The target was a bacterial self-protective colicin-like immunity protein from Planctomycetia, or possibly one domain of it.

Target sequence: MSQRLLKFAEDFLQRKTPVEDFVDAYADAWRTERDNNEILEDDPITSEKLSTFFCLVDLYKPDEDREDYEVDEAELRLRMQRVFDGELDEPNNR

Starting nanobody, numbered sequentially along the chain: QVQLVETGGGLVQPGGSLRLSCTASGFTFSINPMTWYRQAPGKQRELVAVILPSGIPINYTDSVRGRFTISRDNTKNMVYLQMNSLKPEDTAVYYCNVLAGPSWGQGTQVTVSS

Computed backbone of the complex, before any changes:
Amino acid sequence: MSQRLLKFAEDFLQRKTPVEDFVDAYADAWRTERDNNEILEDDPITSEKLSTFFCLVDLYKPDEDREDYEVDEAELRLRMQRVFDGELDEPNNR
Amino acid sequence: QVQLVETGGGLVQPGGSLRLSCTASGFTFSINPMTWYRQAPGKQRELVAVILPSGIPINYTDSVRGRFTISRDNTKNMVYLQMNSLKPEDTAVYYCNVLAGPSWGQGTQVTVSS
């Protein structure tokens, strides 16, 4: 099941999905897997990646008056790509 | 239903330290990312820190980086905020929450004053 979420994130990173079609859909799918206890079936590394993506999409704000902790599409993609490649997202990475 | 109880606030001098605690219930705590927010008078609520279910912090607002540390204890359903080198600008009501959660606790007041 979580391979679906990982593939969904990969498709977004490969620009197969526009950001506005991804962020809410990813967050909803992640919550559904949580509520169905499917997150507990993932290995710890995959579960951490998927939870990190959930946190990052929640920080997405396209508006230019966003707060310093919020991210635009470019930053979202950059941080998600690092996490997808096996790097943990570090606090306040710039 | 989700319940969040923040404690540990108080009056402290600049340069001092406080440790905030949050007791959470009404949801599966151990699989949810958790956050600390703060709201100063006349300002919007702002994010302070985010912590993954694994206990790894993934974000801090710039003004607290290096001074505040978010942590959690999944066996006790608790989130903490260790606040060091406090400044008057840190004066606010502090809230914990599950990420993007709709429910809020009462918060805990932190006042940093000479």
């Amino acid at each position: 099941m979580s391979q679906r979420l990982l593939k969904f994130a990969e498709d977004f990173l490969q620009r197969k999905t526009p950001v506005e079609d991804f962020v809410d859909a990813y967050a909803d799918a992640w919550r559904t897997e949580r509520d169905n206890n499917e997150i507990l079936e993932d290995d710890p590394i995959t579960s951490e990646k998927l939870s990190t993506f959930f946190c990052l999409v929640d920080l997405y704000k396209p508006d230019e008056d966003r707060e310093d902790y919020e991210v635009d599409e470019a930053e979202l993609r950059l941080r998600m790509q690092r996490v997808f490649d096996g790097e943990l997202d570090e606090p306040n990475n710039r | 239903q989700v319940q969040l109880v923040e404690t540990g606030g108080g009056l402290v001098q600049p340069g001092g330290s406080l440790r905030l605690s949050c007791t959470a219930s009404g949801f599966t705590f151990s699989i949810n990312p958790m956050t600390w927010y703060r709201q100063a008078p006349g300002k919007q609520r702002e994010l302070v820190a985010v912590i993954l279910p694994s206990g790894i912090p993934i974000n801090y607002t710039d003004s607290v980086r290096g001074r505040f540390t978010i942590s959690r204890d999944n066996t006790k359903n608790m989130v903490y905020l260790q606040m060091n080198s406090l400044k008057p600008e840190d004066t606010a009501v502090y809230y914990c929450n599950v990420l993007a959660g709709p429910s809020w606790g009462q918060g805990t007041q932190v006042t940093v004053s000479s």

Every structure here was computed, and every change in binding reflects how a model judged the predicted interface, with nothing measured.

The first mutant, I58->S in the nanobody's CDR2, came out behind the starting design in the prediction. The isoleucine had packed against target C55 while its backbone hydrogen-bonded to target R79. With serine, the model could not place the nanobody reliably, perhaps because a small polar side chain left too little hydrophobic surface. The starting design remained the parent, the best design so far and the base for the next swap.

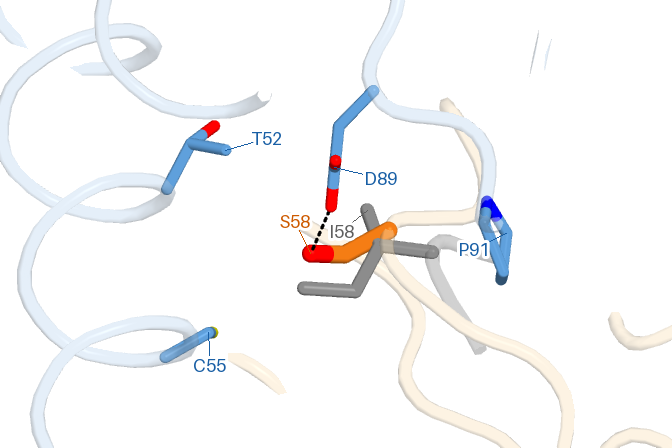
I58->S near target T52, C55, D89 and P91, with the old side chain in gray, the new one in orange and target residues in blue. These views use one predicted model apiece and draw its polar contacts as dashes; the text follows the consensus of the predictions, so the two can differ.

S54->P, also in CDR2, was expected to hurt binding and was dropped. The serine had made a hydrogen bond to target E48, and the mutant had no dependable pose. Proline lacks both a hydroxyl and a backbone NH, so it may have removed a needed donor or distorted the loop.

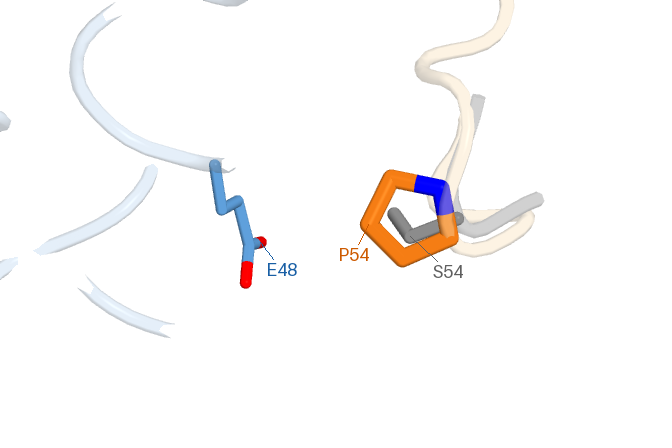
S54->P beside target E48.

With L52->Y in CDR2, the modelled interface deteriorated sharply. The leucine had rested on target E48, S51 and T52, along one helix. No convincing pose emerged for tyrosine, whose rigid ring was probably too bulky for the space. The parent kept its leucine.

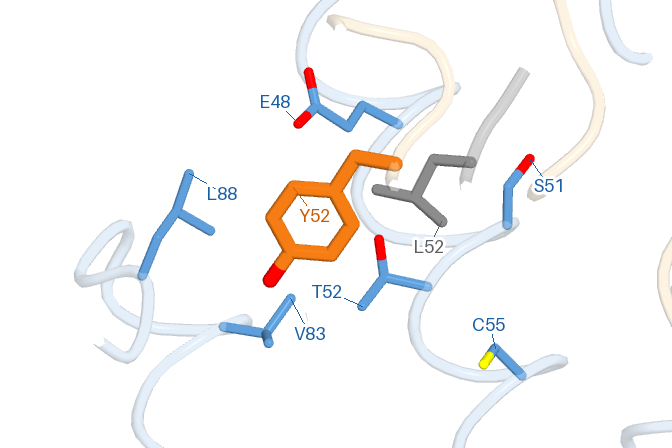
L52->Y among target E48, S51, T52, C55, V83 and L88.

V50->T in CDR2 left the prediction about level and was not adopted. Valine had packed on target C55, whereas the similarly shaped but more polar threonine only grazed it. That contact apparently contributed little on its own.

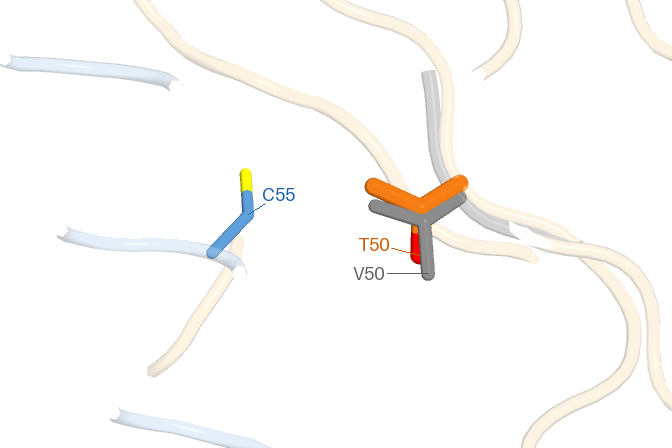
V50->T next to target C55.

The CDR3 swap L99->P came out ahead in the prediction and became the parent. Leucine had lain against target F54, C55 and D58. Proline kept only F54 but added a backbone hydrogen bond to target R34. Its ring restricts the backbone, and it may have held the loop in a shape that offered a carbonyl to the arginine.

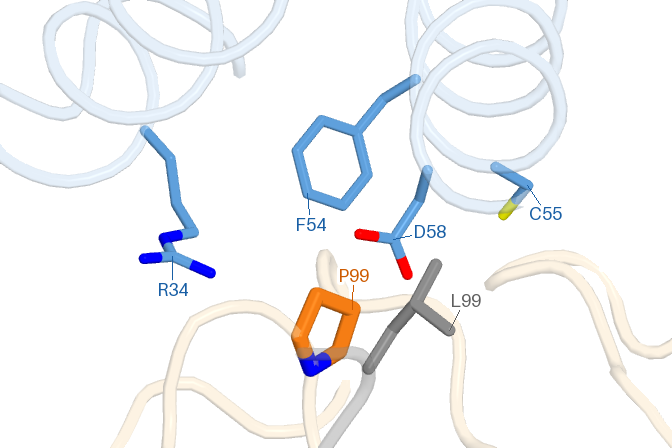
L99->P with target R34, F54, C55 and D58.

The modelled interface deteriorated with I58->T, and the parent stood. Threonine lost the isoleucine's packing on target C55 and its backbone bond to R79, merely brushing target R79, D89 and P91. It branches like isoleucine, so the missing quality was more likely hydrophobic bulk, as with serine.

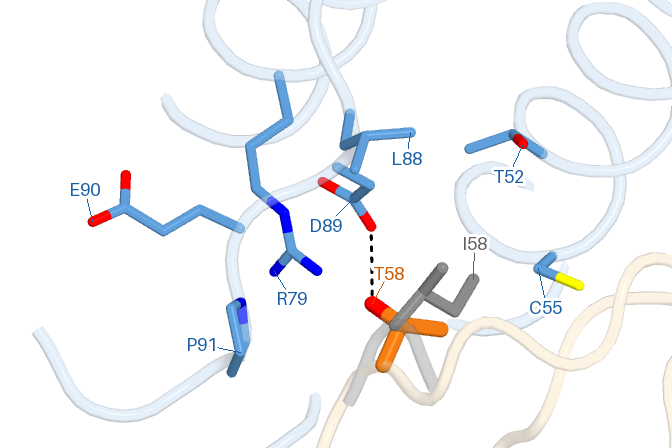
I58->T amid target T52, C55, R79, L88, D89, E90 and P91.

P53->R in CDR2 made no real difference to the prediction, so proline stayed. Its packing on target S51 gave way to a hydrogen bond with target S47 and packing on E48. The new contacts seemed only to make up for the old one.

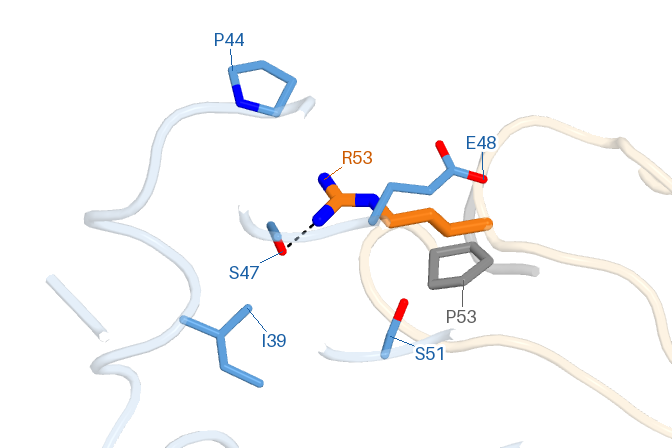
P53->R near target I39, P44, S47, E48 and S51.

I56->R in CDR2 was expected to help binding and was carried forward. Isoleucine had scarcely reached target E48 and L88. Arginine laid its long side chain on L88 and hydrogen-bonded to the backbone of target D89. Both its reach and its positive charge plausibly suited this acidic edge of the target.

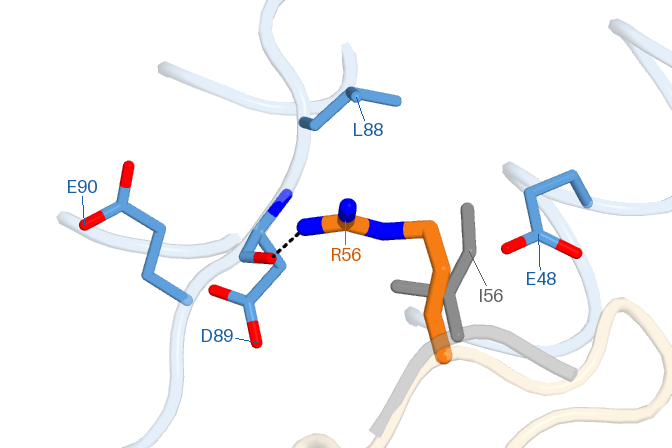
I56->R with target E48, L88, D89 and E90.

P57->G in CDR2 fell behind the parent in the prediction and was discarded. Proline had made only glancing contact with target P91, and glycine made no lasting contact. Three hydrogen bonds vanished elsewhere, from nanobody L47 and N59 to target Y69 and from nanobody I58 to target R79. Glycine's flexibility may have loosened the segment that positioned them.

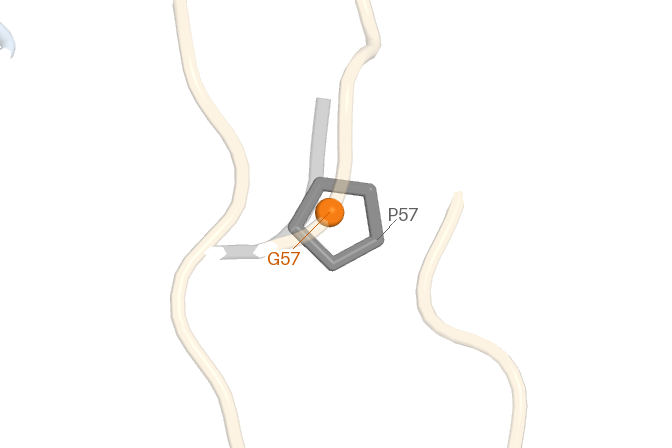
P57->G, with no target residue close enough to be drawn.

The prediction held steady for R56->K, and arginine was retained. Lysine gave up the packing on target L88 and the bond to the D89 backbone, sitting only loosely near those residues and E48. A long, positive side chain therefore seemed to matter more than those exact contacts.

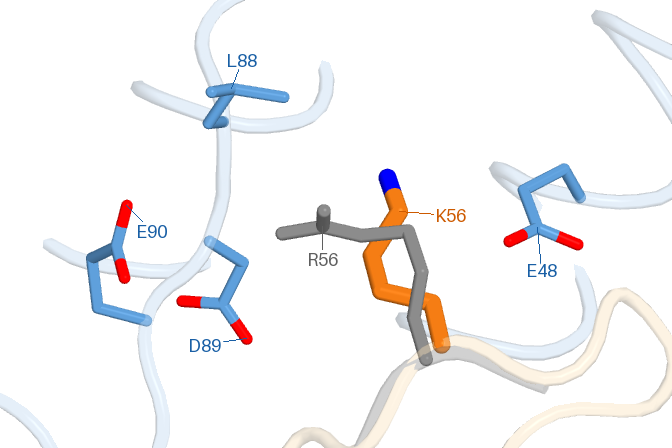
R56->K beside target E48, L88, D89 and E90.

With R56->S, the mutant came out behind in the prediction and was set aside. Serine had no stable contact to replace the arginine's hold on target L88 and D89. Nanobody I31 gained packing on target I39, and nanobody S54 gained a backbone bond to target E48, but these evidently did not compensate. Serine offered neither the length nor the charge shared by arginine and lysine.

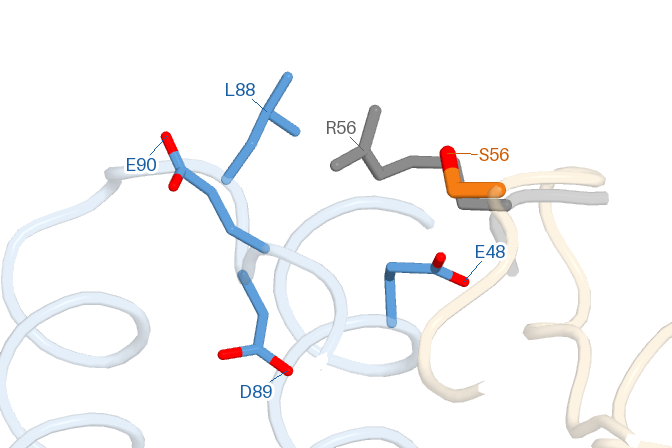
R56->S near target E48, L88, D89 and E90.

P53->L was expected to hurt binding, leaving the parent unchanged. Where proline had packed on target S51, leucine barely met S47 and S51. Since arginine had been tolerated, the proline ring was not essential. Leucine may simply have lost the snug fit without supplying a hydrogen bond in return.

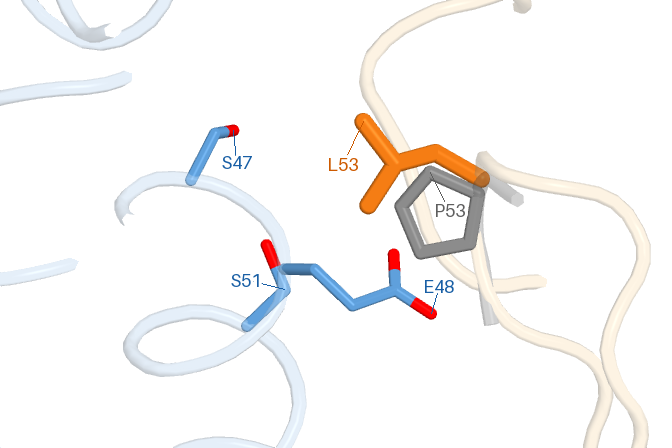
P53->L with target S47, E48 and S51.

The modelled interface improved with G101->Y in CDR3, and this mutant became the parent. Glycine had made no consistent contact, whereas tyrosine packed on target R34, a natural partner for an aromatic ring. Nanobody P99 lost its backbone bond to R34, but nanobody A100 now packed on target W30 and bonded through its backbone to target R31. Nanobody I31 also gained target I39. The benefit probably came from both the ring and a resettled loop.

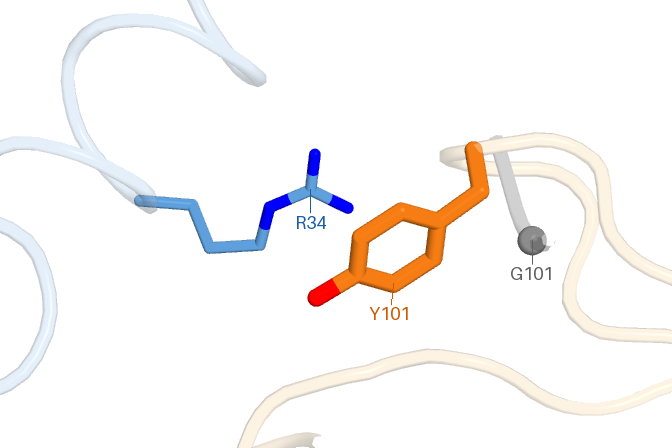
G101->Y next to target R34.

I58->L ran about even with the parent in the prediction and was not kept. Leucine preserved the packing on target C55 and added D89, though the backbone bond to target R79 disappeared. Set beside serine and threonine, this suggested that a sizeable hydrophobic side chain mattered more here than that bond.

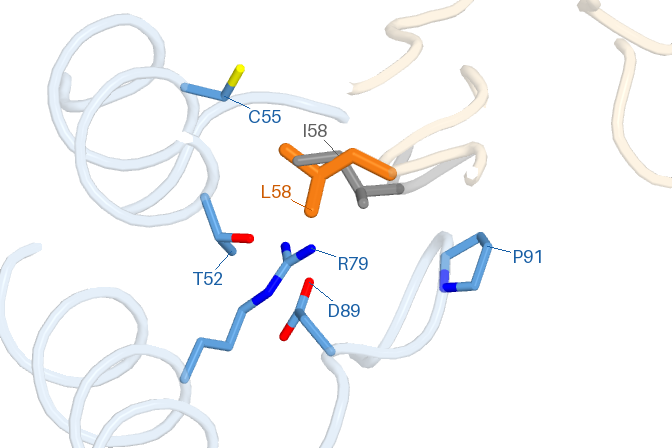
I58->L among target T52, C55, R79, D89 and P91.

V50->Y came out ahead in the prediction and took over as the parent. Valine had packed only on target C55. Tyrosine spanned target C55, D58 and L59 and hydrogen-bonded to D58, although nanobody P99 lost its packing on target F54. The ring seemed to fill room that valine and threonine had left unused, while carrying a hydroxyl out to the aspartate.

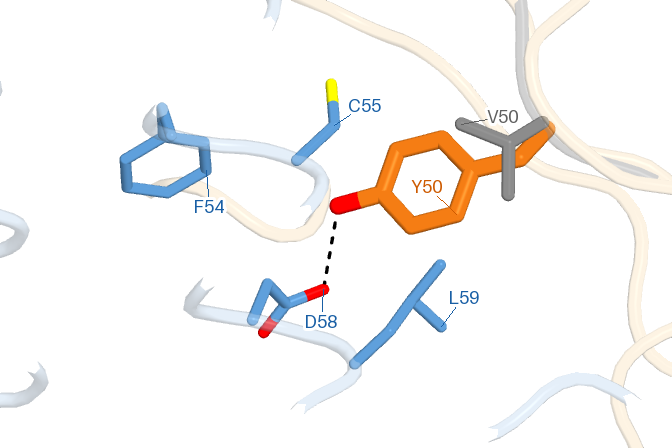
V50->Y with target F54, C55, D58 and L59.

Y50->N caused the modelled interface to deteriorate, so tyrosine stayed. Asparagine lost the bond to target D58 and only skimmed C55 and L59. Nanobody L52, I58 and Y60 picked up packing on target E48, T52 and P91, respectively, but the hydrogen bonds from nanobody I58 to target R79 and from nanobody N59 to target Y69 were lost. A polar group was apparently not enough without the ring's reach.

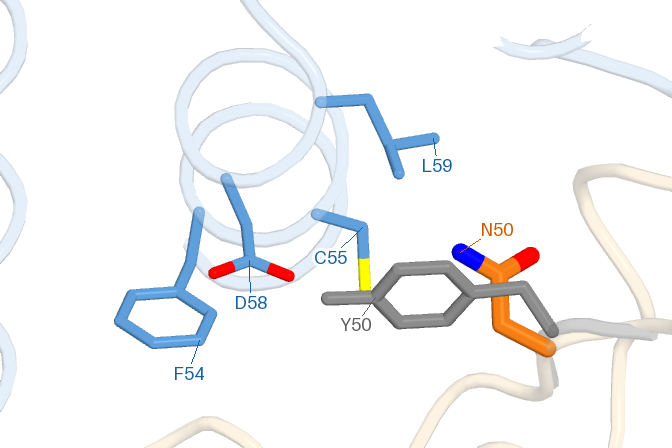
Y50->N near target F54, C55, D58 and L59.

For Y101->F, the prediction was essentially unchanged, and the parent kept its tyrosine. Both rings packed on target R34, which implied that the aromatic face did the work and the hydroxyl was dispensable.

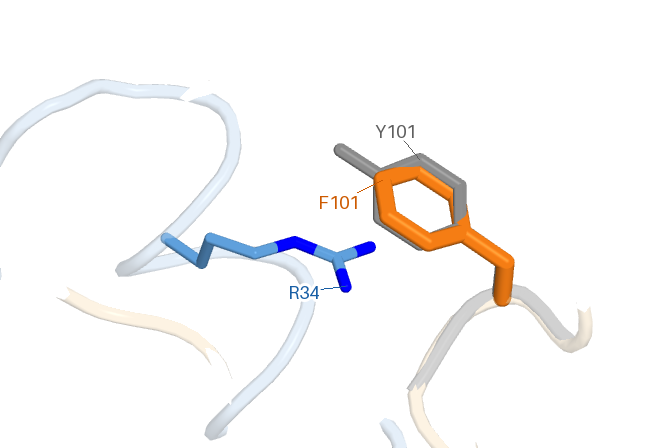
Y101->F beside target R34.

Y50->I was expected to hurt binding and was not taken forward. Isoleucine still packed on target C55 and L59 but lost all contact with D58. Nanobody P99 regained target F54, while nanobody I31 and L52 lost target L40 and T52, respectively. Together with asparagine, this suggested that the position benefited from broad packing combined with a donor long enough to reach D58.

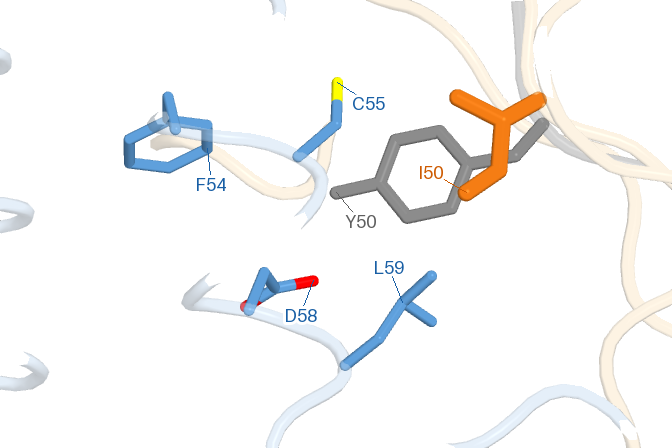
Y50->I with target F54, C55, D58 and L59.

P57->V had a neutral effect in the prediction, and proline remained. In this parent, neither residue made sustained contact with the target, so contacts explained little. Valine, like proline and unlike glycine, limits backbone freedom, which may have been what this position needed.

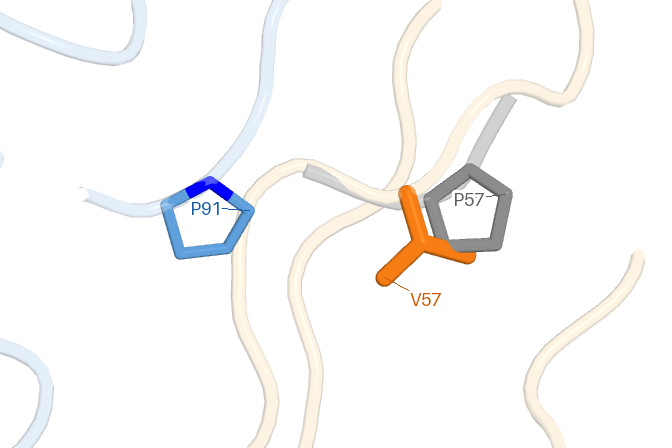
P57->V near target P91.

The best design overall carried V50->Y/I56->R/L99->P/G101->Y. It came out far ahead of the starting nanobody in the prediction, with a confidently modelled interface.

Final sequence: QVQLVETGGGLVQPGGSLRLSCTASGFTFSINPMTWYRQAPGKQRELVAYILPSGRPINYTDSVRGRFTISRDNTKNMVYLQMNSLKPEDTAVYYCNVPAYPSWGQGTQVTVSS

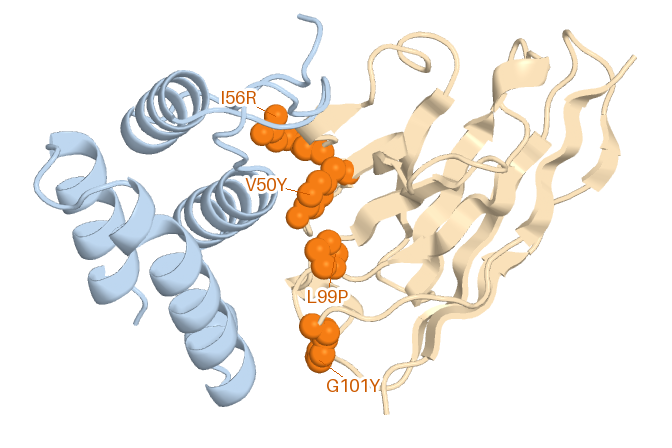
The whole final complex, with the target in pale blue, the nanobody in pale orange and the side chains that differ from the start as orange spheres.

The predictions favored a binder whose CDR2 covered the target helix running through E48 to L59. That called for tyrosine at nanobody position 50 to pack on target C55 and L59 and bond to D58, leucine at 52 against target S51 and T52, and isoleucine or leucine at 58 on target C55. At the acidic edge, they favored serine at 54 and a long, positive residue at 56, where the final arginine formed a salt bridge with target E48 and packed on L88.

Around target R34, the predictions favored an aromatic ring at nanobody position 101 and proline at 99, which by the end seemed to shape the loop while A100 made the backbone bonds to target R31 and R34. Nanobody I31, N32 and P33 supported this side, and E46, L47, N59, T61 and D62 held target D68 and Y69, though none of these was varied.

The swaps to avoid, according to the predictions, were above all tyrosine at nanobody position 52, then small polar residues at 56 or 58, asparagine or isoleucine in place of Y50, leucine at 53, proline at 54 and glycine at 57.